# Editing a nanobody against a carrier domain of mycosubtilin synthase

The target is a carrier domain from subunit C of *Bacillus subtilis* mycosubtilin synthase: APRTELEKILAATWESVLGLERVGVSDHFFELGGDSIKSIQVSSRLYQAGYKFEIKHLFKYPTISELVPYVEPVT

The starting nanobody is: QVQLVESGGGLVQAGASLRLSCAASGSIDDSTVIQMGWYRQAPGKQRELVAAIFSAGGRINYADSVKGRFTISRDRAKNMVYLQMNSLKPEDTAVYYCNFFEVLDHGYYDSWGQGTQVTVSS

Folding the sequences together gives this model.
């Protein structure tokens, strides 16, 4: 199924930070090898792409599909 | 704020075991500390995760290179985090850092110990 534009940006960001070729929207960030340092790197890269989220939300909602409602445009 | 002190490092032969300890003190809030564990940094390399305990679901992650050889554990009553390192290899040589990661309503607080050297000779 087609992904939303935000889901594509998140997947690309997670792929880059985690060193993976492909991240699905239901994959668990910490099962894929994520940790606090990588979550900060994700936050920083997403901010450069014009989006922000609180780090606590990635730990609570560790899949892309769960995190999306907590990701906001930087204004 | 959390203050962290590591101990238990040293020089050992390949195949030996060591147990690292991390004593946490200060204002520790279990509702905000969501990751605790061990990172290591070898000369010329970036700091990498060795083992972490995540508060959500009690998940424990290990680096692939240490799975089956290292075990992380926590004594919540004593505010201690341990790393049991068995079957040590020369490539395990690094400074090992204890880490507690807290998340706040906005932002985070990232606490690190001073590090303890582990050297494994062949």
């Amino acid at each position: 199924a087609p992904r939303t534009e935000l889901e594509k940006i998140l997947a690309a960001t997670w792929e880059s930070v985690l060193g993976l070729e492909r991240v699905g929207v239901s994959d668990h960030f910490f099962e894929l090898g994520g940790d606090s340092i990588k979550s900060i790197q994700v936050s920083s890269r997403l901010y450069q792409a014009g989006y922000k989220f609180e780090i606590k939300h990635l730990f609570k909602y560790p899949t892309i599909s769960e995190l999306v409602p907590y990701v906001e445009p930087v204004t | 704020q959390v203050q962290l002190v590591e101990s238990g490092g040293g020089l050992v032969q390949a195949g030996a075991s060591l147990r690292l300890s991390c004593a946490a003190s200060g204002s520790i809030d279990d509702s905000t500390v969501i990751q605790m564990g061990w990172y290591r940094q070898a000369p010329g390399k970036q700091r990498e995760l060795v083992a972490a305990i995540f508060s959500a679901g009690g998940r424990i992650n290990y680096a692939d290179s240490v799975k089956g050889r290292f075990t992380i554990s926590r004594d919540r009553a004593k505010n201690m985090v341990y790393l049991q390192m068995n079957s040590l290899k020369p490539e395990d040589t690094a400074v090992y850092y204890c880490n507690f990661f807290e998340v706040l309503d906005h932002g985070y607080y990232d606490s690190w110990g001073q590090g303890t050297q582990v050297t494994v000779s062949s």

The site is largely helical, with target F30, E31, S36, I37, S39, I40, I55, K56 and F59 in helices and H28, G34, D35 and E54 in loops. The nanobody's CDR1 and framework meet the target around D35 and S36, CDR2 reaches target F30 and E31, and CDR3 covers target I40 and the stretch from E54 to F59. Numbering is sequential along each chain and follows no antibody scheme.

All structures and binding outcomes here are computational estimates, and none has been measured. Each variant is made from, and compared with, the best design so far, which we call the template.

## N99→E

Swapped into the starting template, N99→E boosts predicted binding. The CDR3 asparagine only grazes target S36, whereas glutamate hydrogen-bonds to it. The extra methylene probably brings a good acceptor within reach of the serine. E99 is carried forward.

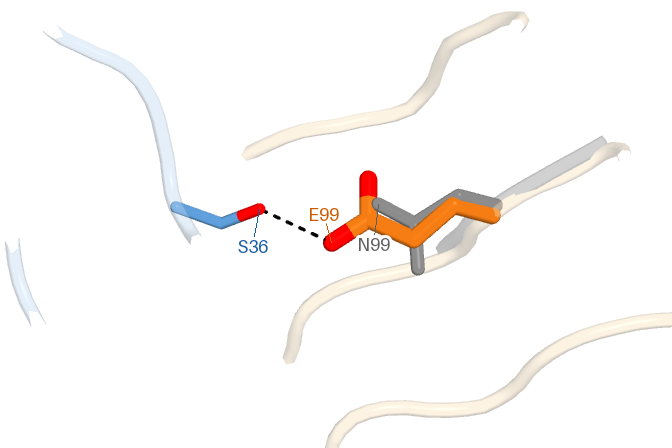
N99→E beside target S36, with the old side chain in gray, the new one in orange and the target in blue. Each close-up shows one of several predicted models, with close polar atoms joined by dashes; the text goes by what most predictions agree on, which may be fewer bonds.

## Q35→I

The predicted effect of Q35→I is to reduce binding. This CDR1 glutamine lies against target D35 and S36 and hydrogen-bonds to the serine, including its backbone. Isoleucine touches target S36 and F59 but has no polar group to offer, and binder L49 and F54 both lose contact with target D35. The new nonpolar contact seems a poor exchange for the amide's bonds.

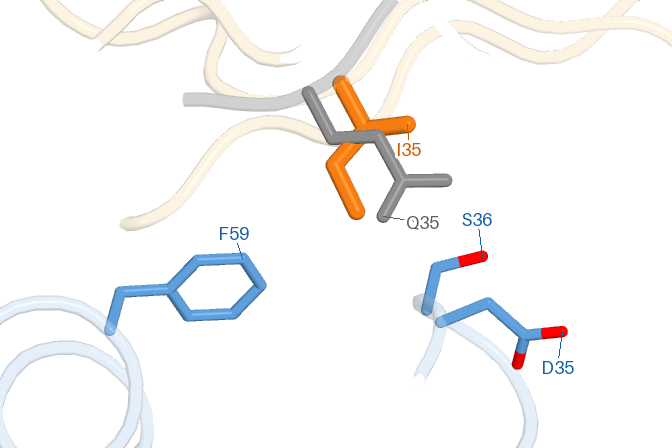
Q35→I with target D35, S36 and F59.

## F101→H

With F101→H installed, the nanobody is expected to be a far inferior binder. In the template, this CDR3 phenylalanine nestles among target S36, I40, I55 and F59. The variant cannot be placed reliably on the target, so we have no new contacts to read. A smaller, more polar ring is plausibly a bad match for such a greasy patch.

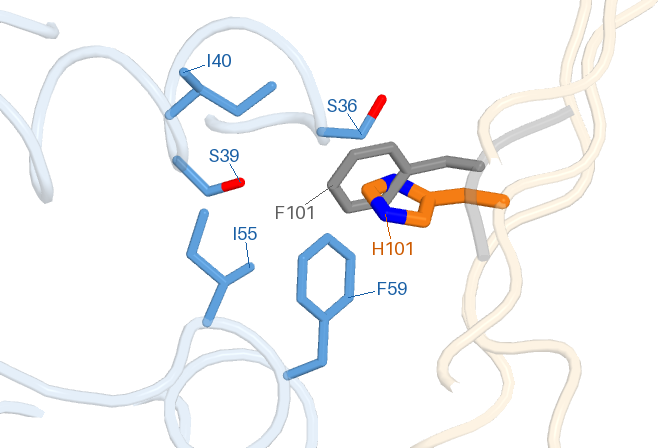
F101→H with target S36, S39, I40, I55 and F59.

## N61→F

Binding is modelled next for N61→F, which hurts it badly. The CDR2 asparagine hydrogen-bonds to the backbone of target F30, and phenylalanine gives that up to rest against target G33. Binder F54 also loses its contact with target D35, and binder R59 its salt bridge to target E31, which suggests that the asparagine helps seat the surrounding loop.

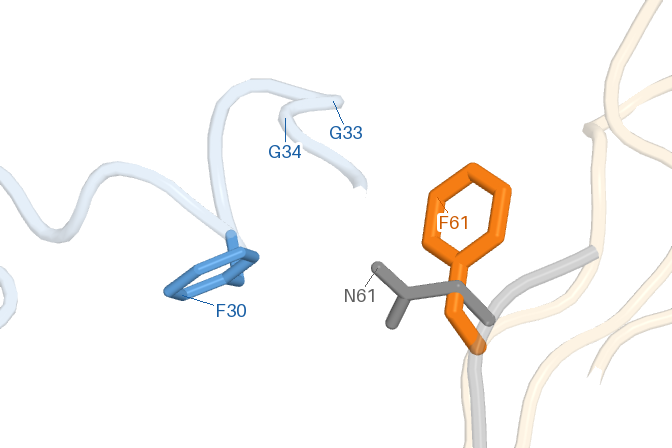
N61→F with target F30, G33 and G34.

## F54→W

Placed in the template, F54→W severely impairs predicted binding. Either ring at this CDR2 position contacts target F30, D35 and F59, but with tryptophan, binder N61 loses its hydrogen bond to the target F30 backbone. The larger indole may keep its own partners at the cost of displacing a neighbour.

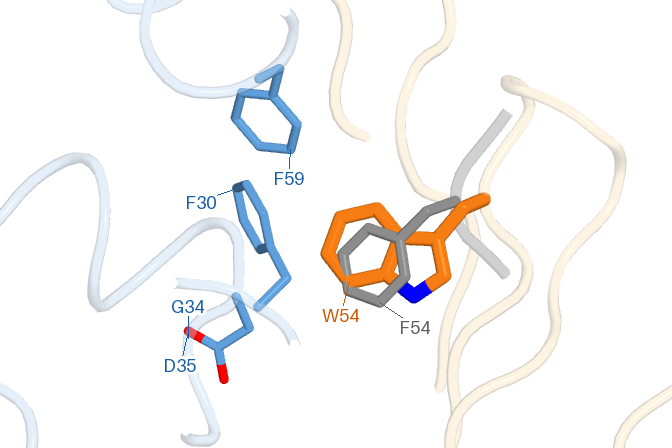
F54→W with target F30, G34, D35 and F59.

## N61→L

What N61→L does to computed binding is reduce it sharply. Leucine is close to asparagine in size, yet it cannot bond to the target F30 backbone and only skims target F30 and G34. Binder F54 again lets go of target D35, and binder R59 comes off target E31 altogether. Since aromatic and aliphatic replacements both cost so much, the missing amide is the likely common cause.

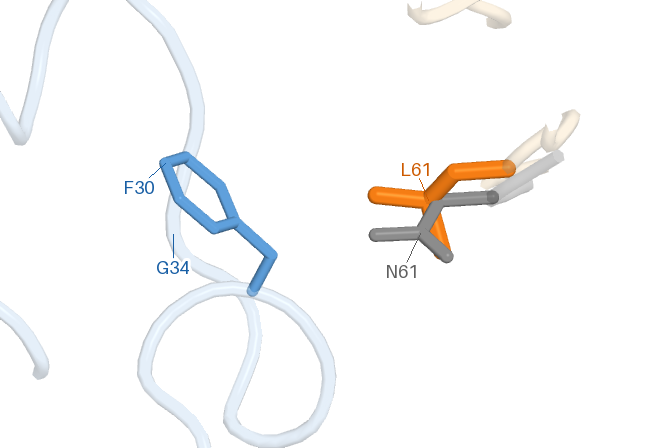
N61→L with target F30 and G34.

## F101→L

Carrying F101→L, the nanobody is predicted to be a weaker binder. Leucine still reaches target S36 and F59, but no longer I40 or I55. Binder D110 picks up contact with target I40, while binder Y39 loses its hydrogen bond to target S36, binder D105 its salt bridge to target K56, and binder H106 its packing against target E54. Hydrophobicity alone seems insufficient without the ring's span.

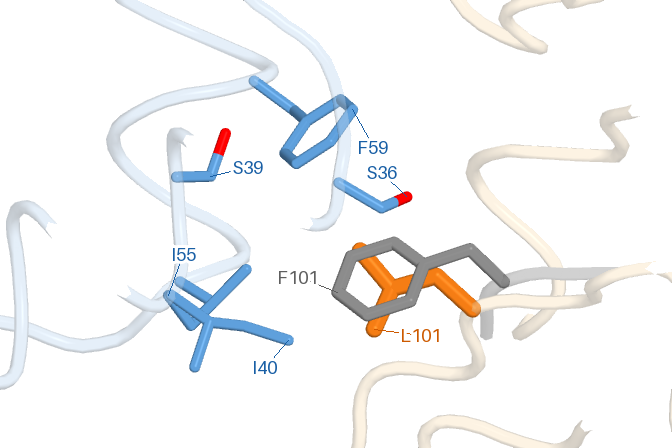
F101→L with target S36, S39, I40, I55 and F59.

## V103→Y

When V103→Y is evaluated, modelled binding suffers greatly. The CDR3 valine sits against target I55 and K56, and tyrosine keeps only the lysine. Binder Y108 gains hydrogen bonds to the backbone of target I55 and K56, and binder R59 meets target H28. Against that, the binder loses the D105 salt bridge, the H106 hydrogen bond to target E54 and the F54 contact with target D35. The bulky ring appears to force a rearrangement that the new bonds cannot repay.

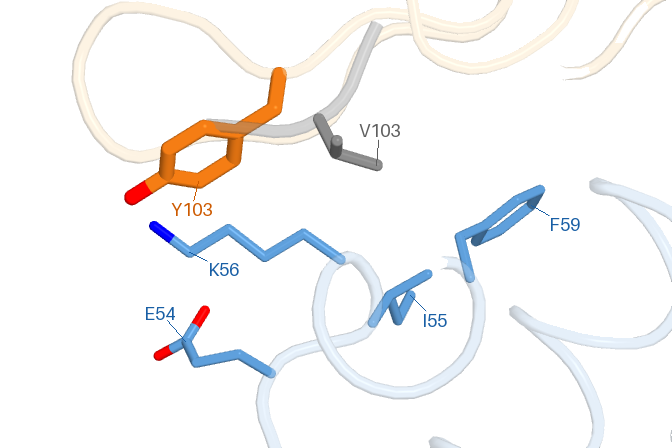
V103→Y with target E54, I55, K56 and F59.

## D105→E

Introduced into the template, D105→E leaves predicted binding about where it is. Both acids form a salt bridge from CDR3 to target K56, and the glutamate variant also shows a backbone hydrogen bond to that residue. A flexible lysine can presumably accommodate either length. The template keeps its aspartate.

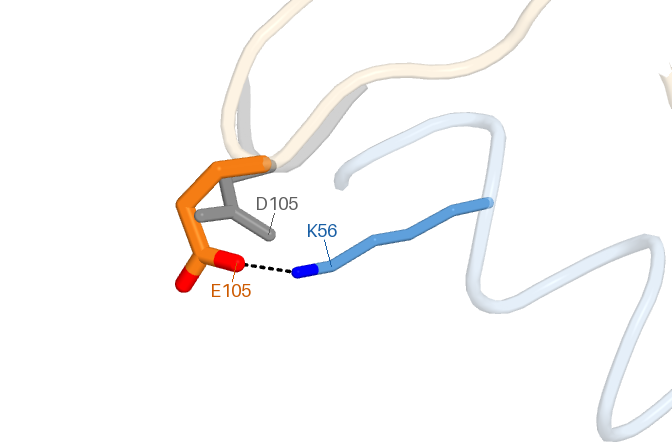
D105→E with target K56.

## Q35→E

The computed effect of Q35→E is a large drop in binding. No trustworthy bound arrangement emerges, so we can only reason from the glutamine's contacts with target D35 and S36. Glutamate keeps the shape but loses the amide's hydrogen-bond donor, and it would put a negative charge beside the target aspartate. Taken with the isoleucine variant, this argues for a neutral, polar side chain.

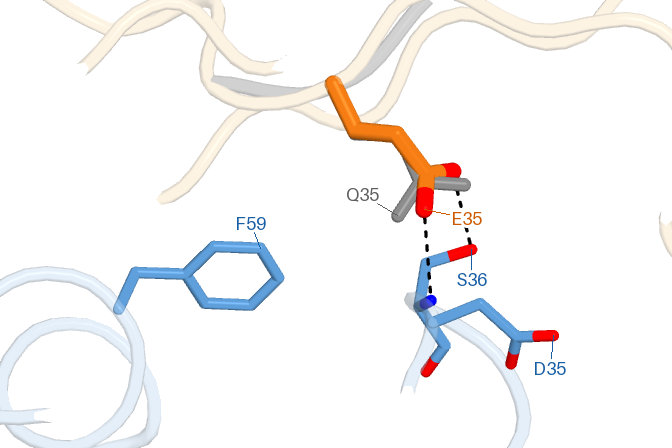
Q35→E with target D35, S36 and F59.

## H106→D

With H106→D in place, the prediction is an inferior binder. This CDR3 histidine lies along target E54 and hydrogen-bonds to it, whereas aspartate hardly makes contact. The backbone bond from binder G107 to target E54 goes too, as does the contact of binder V103 with target I55. Repulsion between the carboxylates probably pushes this part of the loop away.

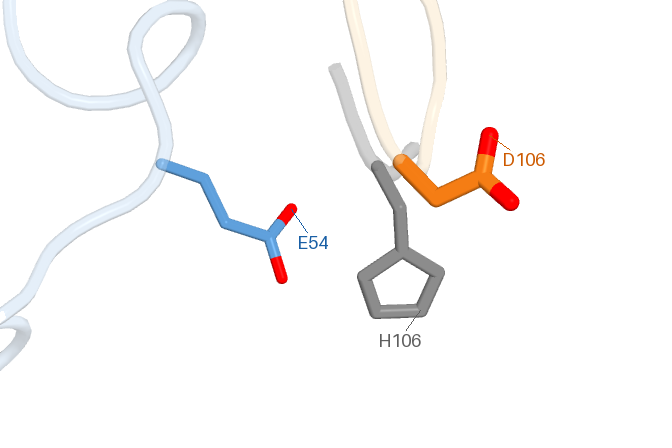
H106→D with target E54.

## F54→Y

Binding is computed for F54→Y, and the edit hurts it. Tyrosine retains the contacts with target F30 and F59 and adds a hydrogen bond to the backbone of target G34, but no longer sits against target D35. As with tryptophan, enlarging the phenylalanine seems to disturb a close fit, even when it brings a new bond.

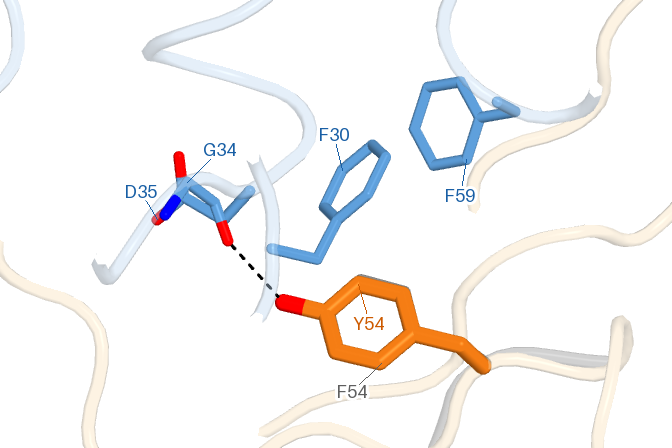
F54→Y with target F30, G34, D35 and F59.

## D110→M

Swapped into the template, D110→M strengthens predicted binding. The aspartate, late in CDR3, only brushes target I40, while methionine lies across target S36, I37 and I40. A long, flexible, nonpolar side chain likely suits those isoleucines better than a carboxylate that prefers water. M110 joins E99 in the template.

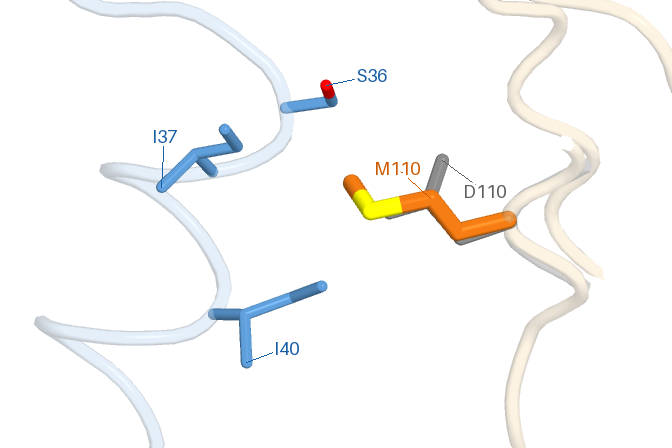
D110→M with target S36, I37 and I40.

## I34→A

What I34→A does to modelled binding is improve it. This CDR1 position touches target F59 with either side chain, and with alanine there, binder V103 reaches that ring as well. Trimming the isoleucine may let CDR3 settle closer to the target. The template now carries A34, E99 and M110.

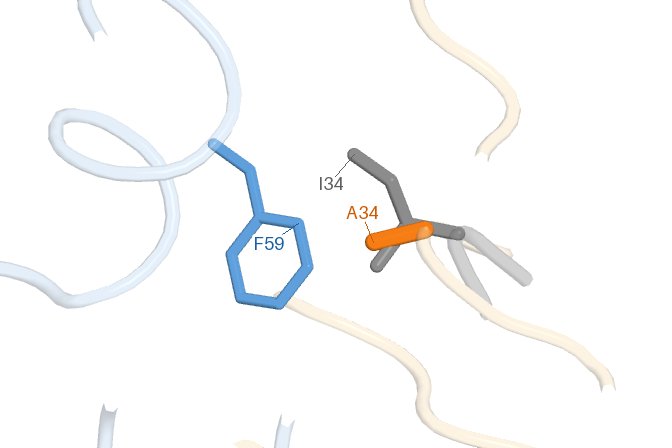
I34→A with target F59.

## D105→V

With D105→V installed, the nanobody is expected to be a roughly equivalent binder. Valine gives up the salt bridge to target K56 and makes only glancing contact with target E54 and K56. Together with the glutamate variant, this suggests that the bridge contributes little overall, perhaps because water competes well for both charges. D105 stays.

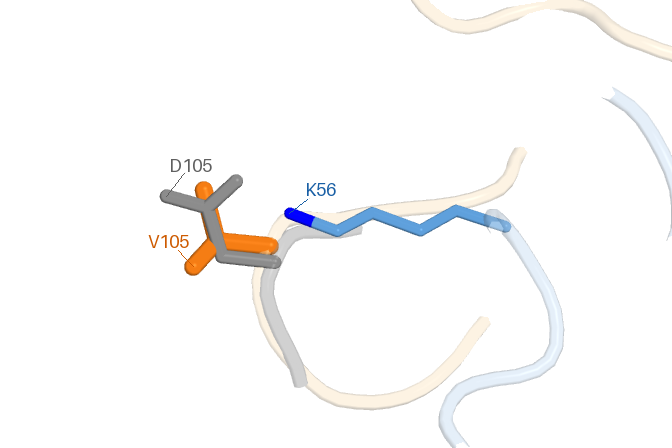
D105→V with target K56.

## A34→L

Evaluated against the template, A34→L weakens predicted binding. Leucine touches target F59, as alanine does, but binder V103 loses target I55 and F59, and binder H106 no longer packs against target E54. This mirrors the move from isoleucine to alanine and supports the idea that bulk here keeps CDR3 from seating.

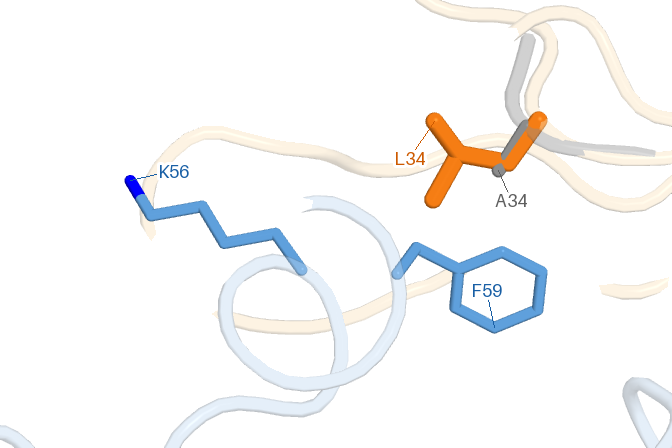
A34→L with target K56 and F59.

## F101→Y

Put into the template, F101→Y impairs computed binding. Tyrosine keeps the ring's contacts with target S36, I40, I55 and F59 and adds a hydrogen bond to target S39, so the contacts do not explain the loss. One possibility is that burying the hydroxyl costs more than its bond returns.

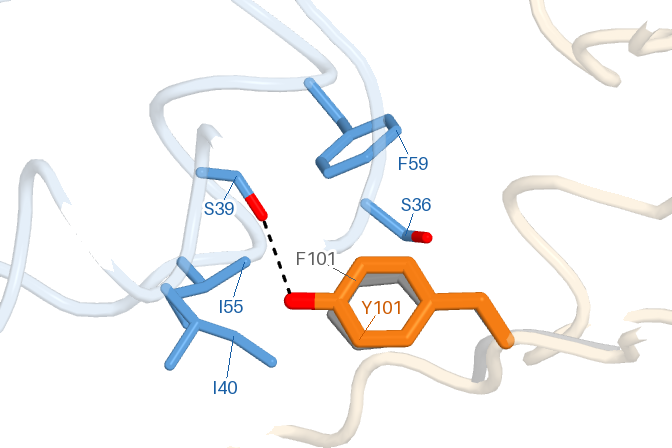
F101→Y with target S36, S39, I40, I55 and F59.

## The design with I34→A, N99→E and D110→M

The best design overall combines these three edits. It is predicted to bind far better than the starting nanobody, and its interface is modelled with confidence.

Its sequence is: QVQLVESGGGLVQAGASLRLSCAASGSIDDSTVAQMGWYRQAPGKQRELVAAIFSAGGRINYADSVKGRFTISRDRAKNMVYLQMNSLKPEDTAVYYCEFFEVLDHGYYMSWGQGTQVTVSS

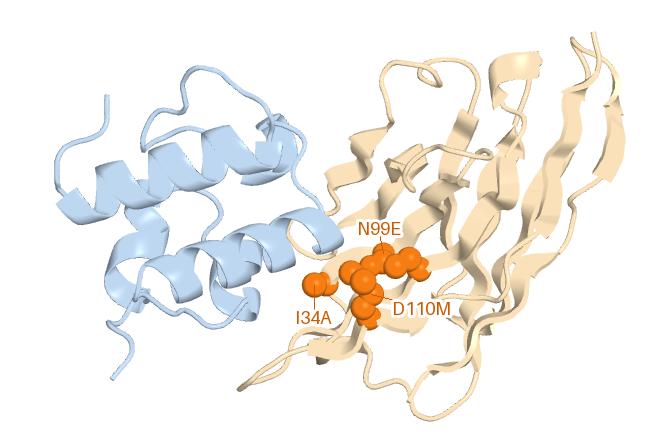
The whole final complex, with the target in pale blue, the binder in pale orange and the side chains changed by I34→A, N99→E and D110→M as orange spheres.

## What this target wants from a binder

The predictions favor closely fitted nonpolar side chains over the target's hydrophobic surface. Binder F101 spans target I40, I55 and F59, binder F54 bridges target F30 and F59, and at both positions phenylalanine outperforms every replacement tried. Methionine at binder 110 extends the coverage of target I37 and I40, which binder W112 and Y108 respectively also touch. Near target F59, compact residues do best, with alanine at binder 34 and valine at 103.

Around target S36, the models favor hydrogen-bonding partners: a neutral glutamine at binder 35 and a glutamate at 99, alongside the unedited framework Y39. They also favor asparagine at binder 61 for the target F30 backbone, and histidine at binder 106 for target E54. Binder 105 is more forgiving, accepting aspartate, glutamate or valine about equally.

For predicted binding, the things to avoid are acids facing target D35 or E54, hydrophobic replacements for the amides at binder 35 and 61, a smaller or more polar residue at 101, and extra bulk at 34, 54 or 103. An added hydrogen bond is not enough by itself, since the tyrosine variants at binder 54, 101 and 103 all bring new bonding and all are predicted to bind less well.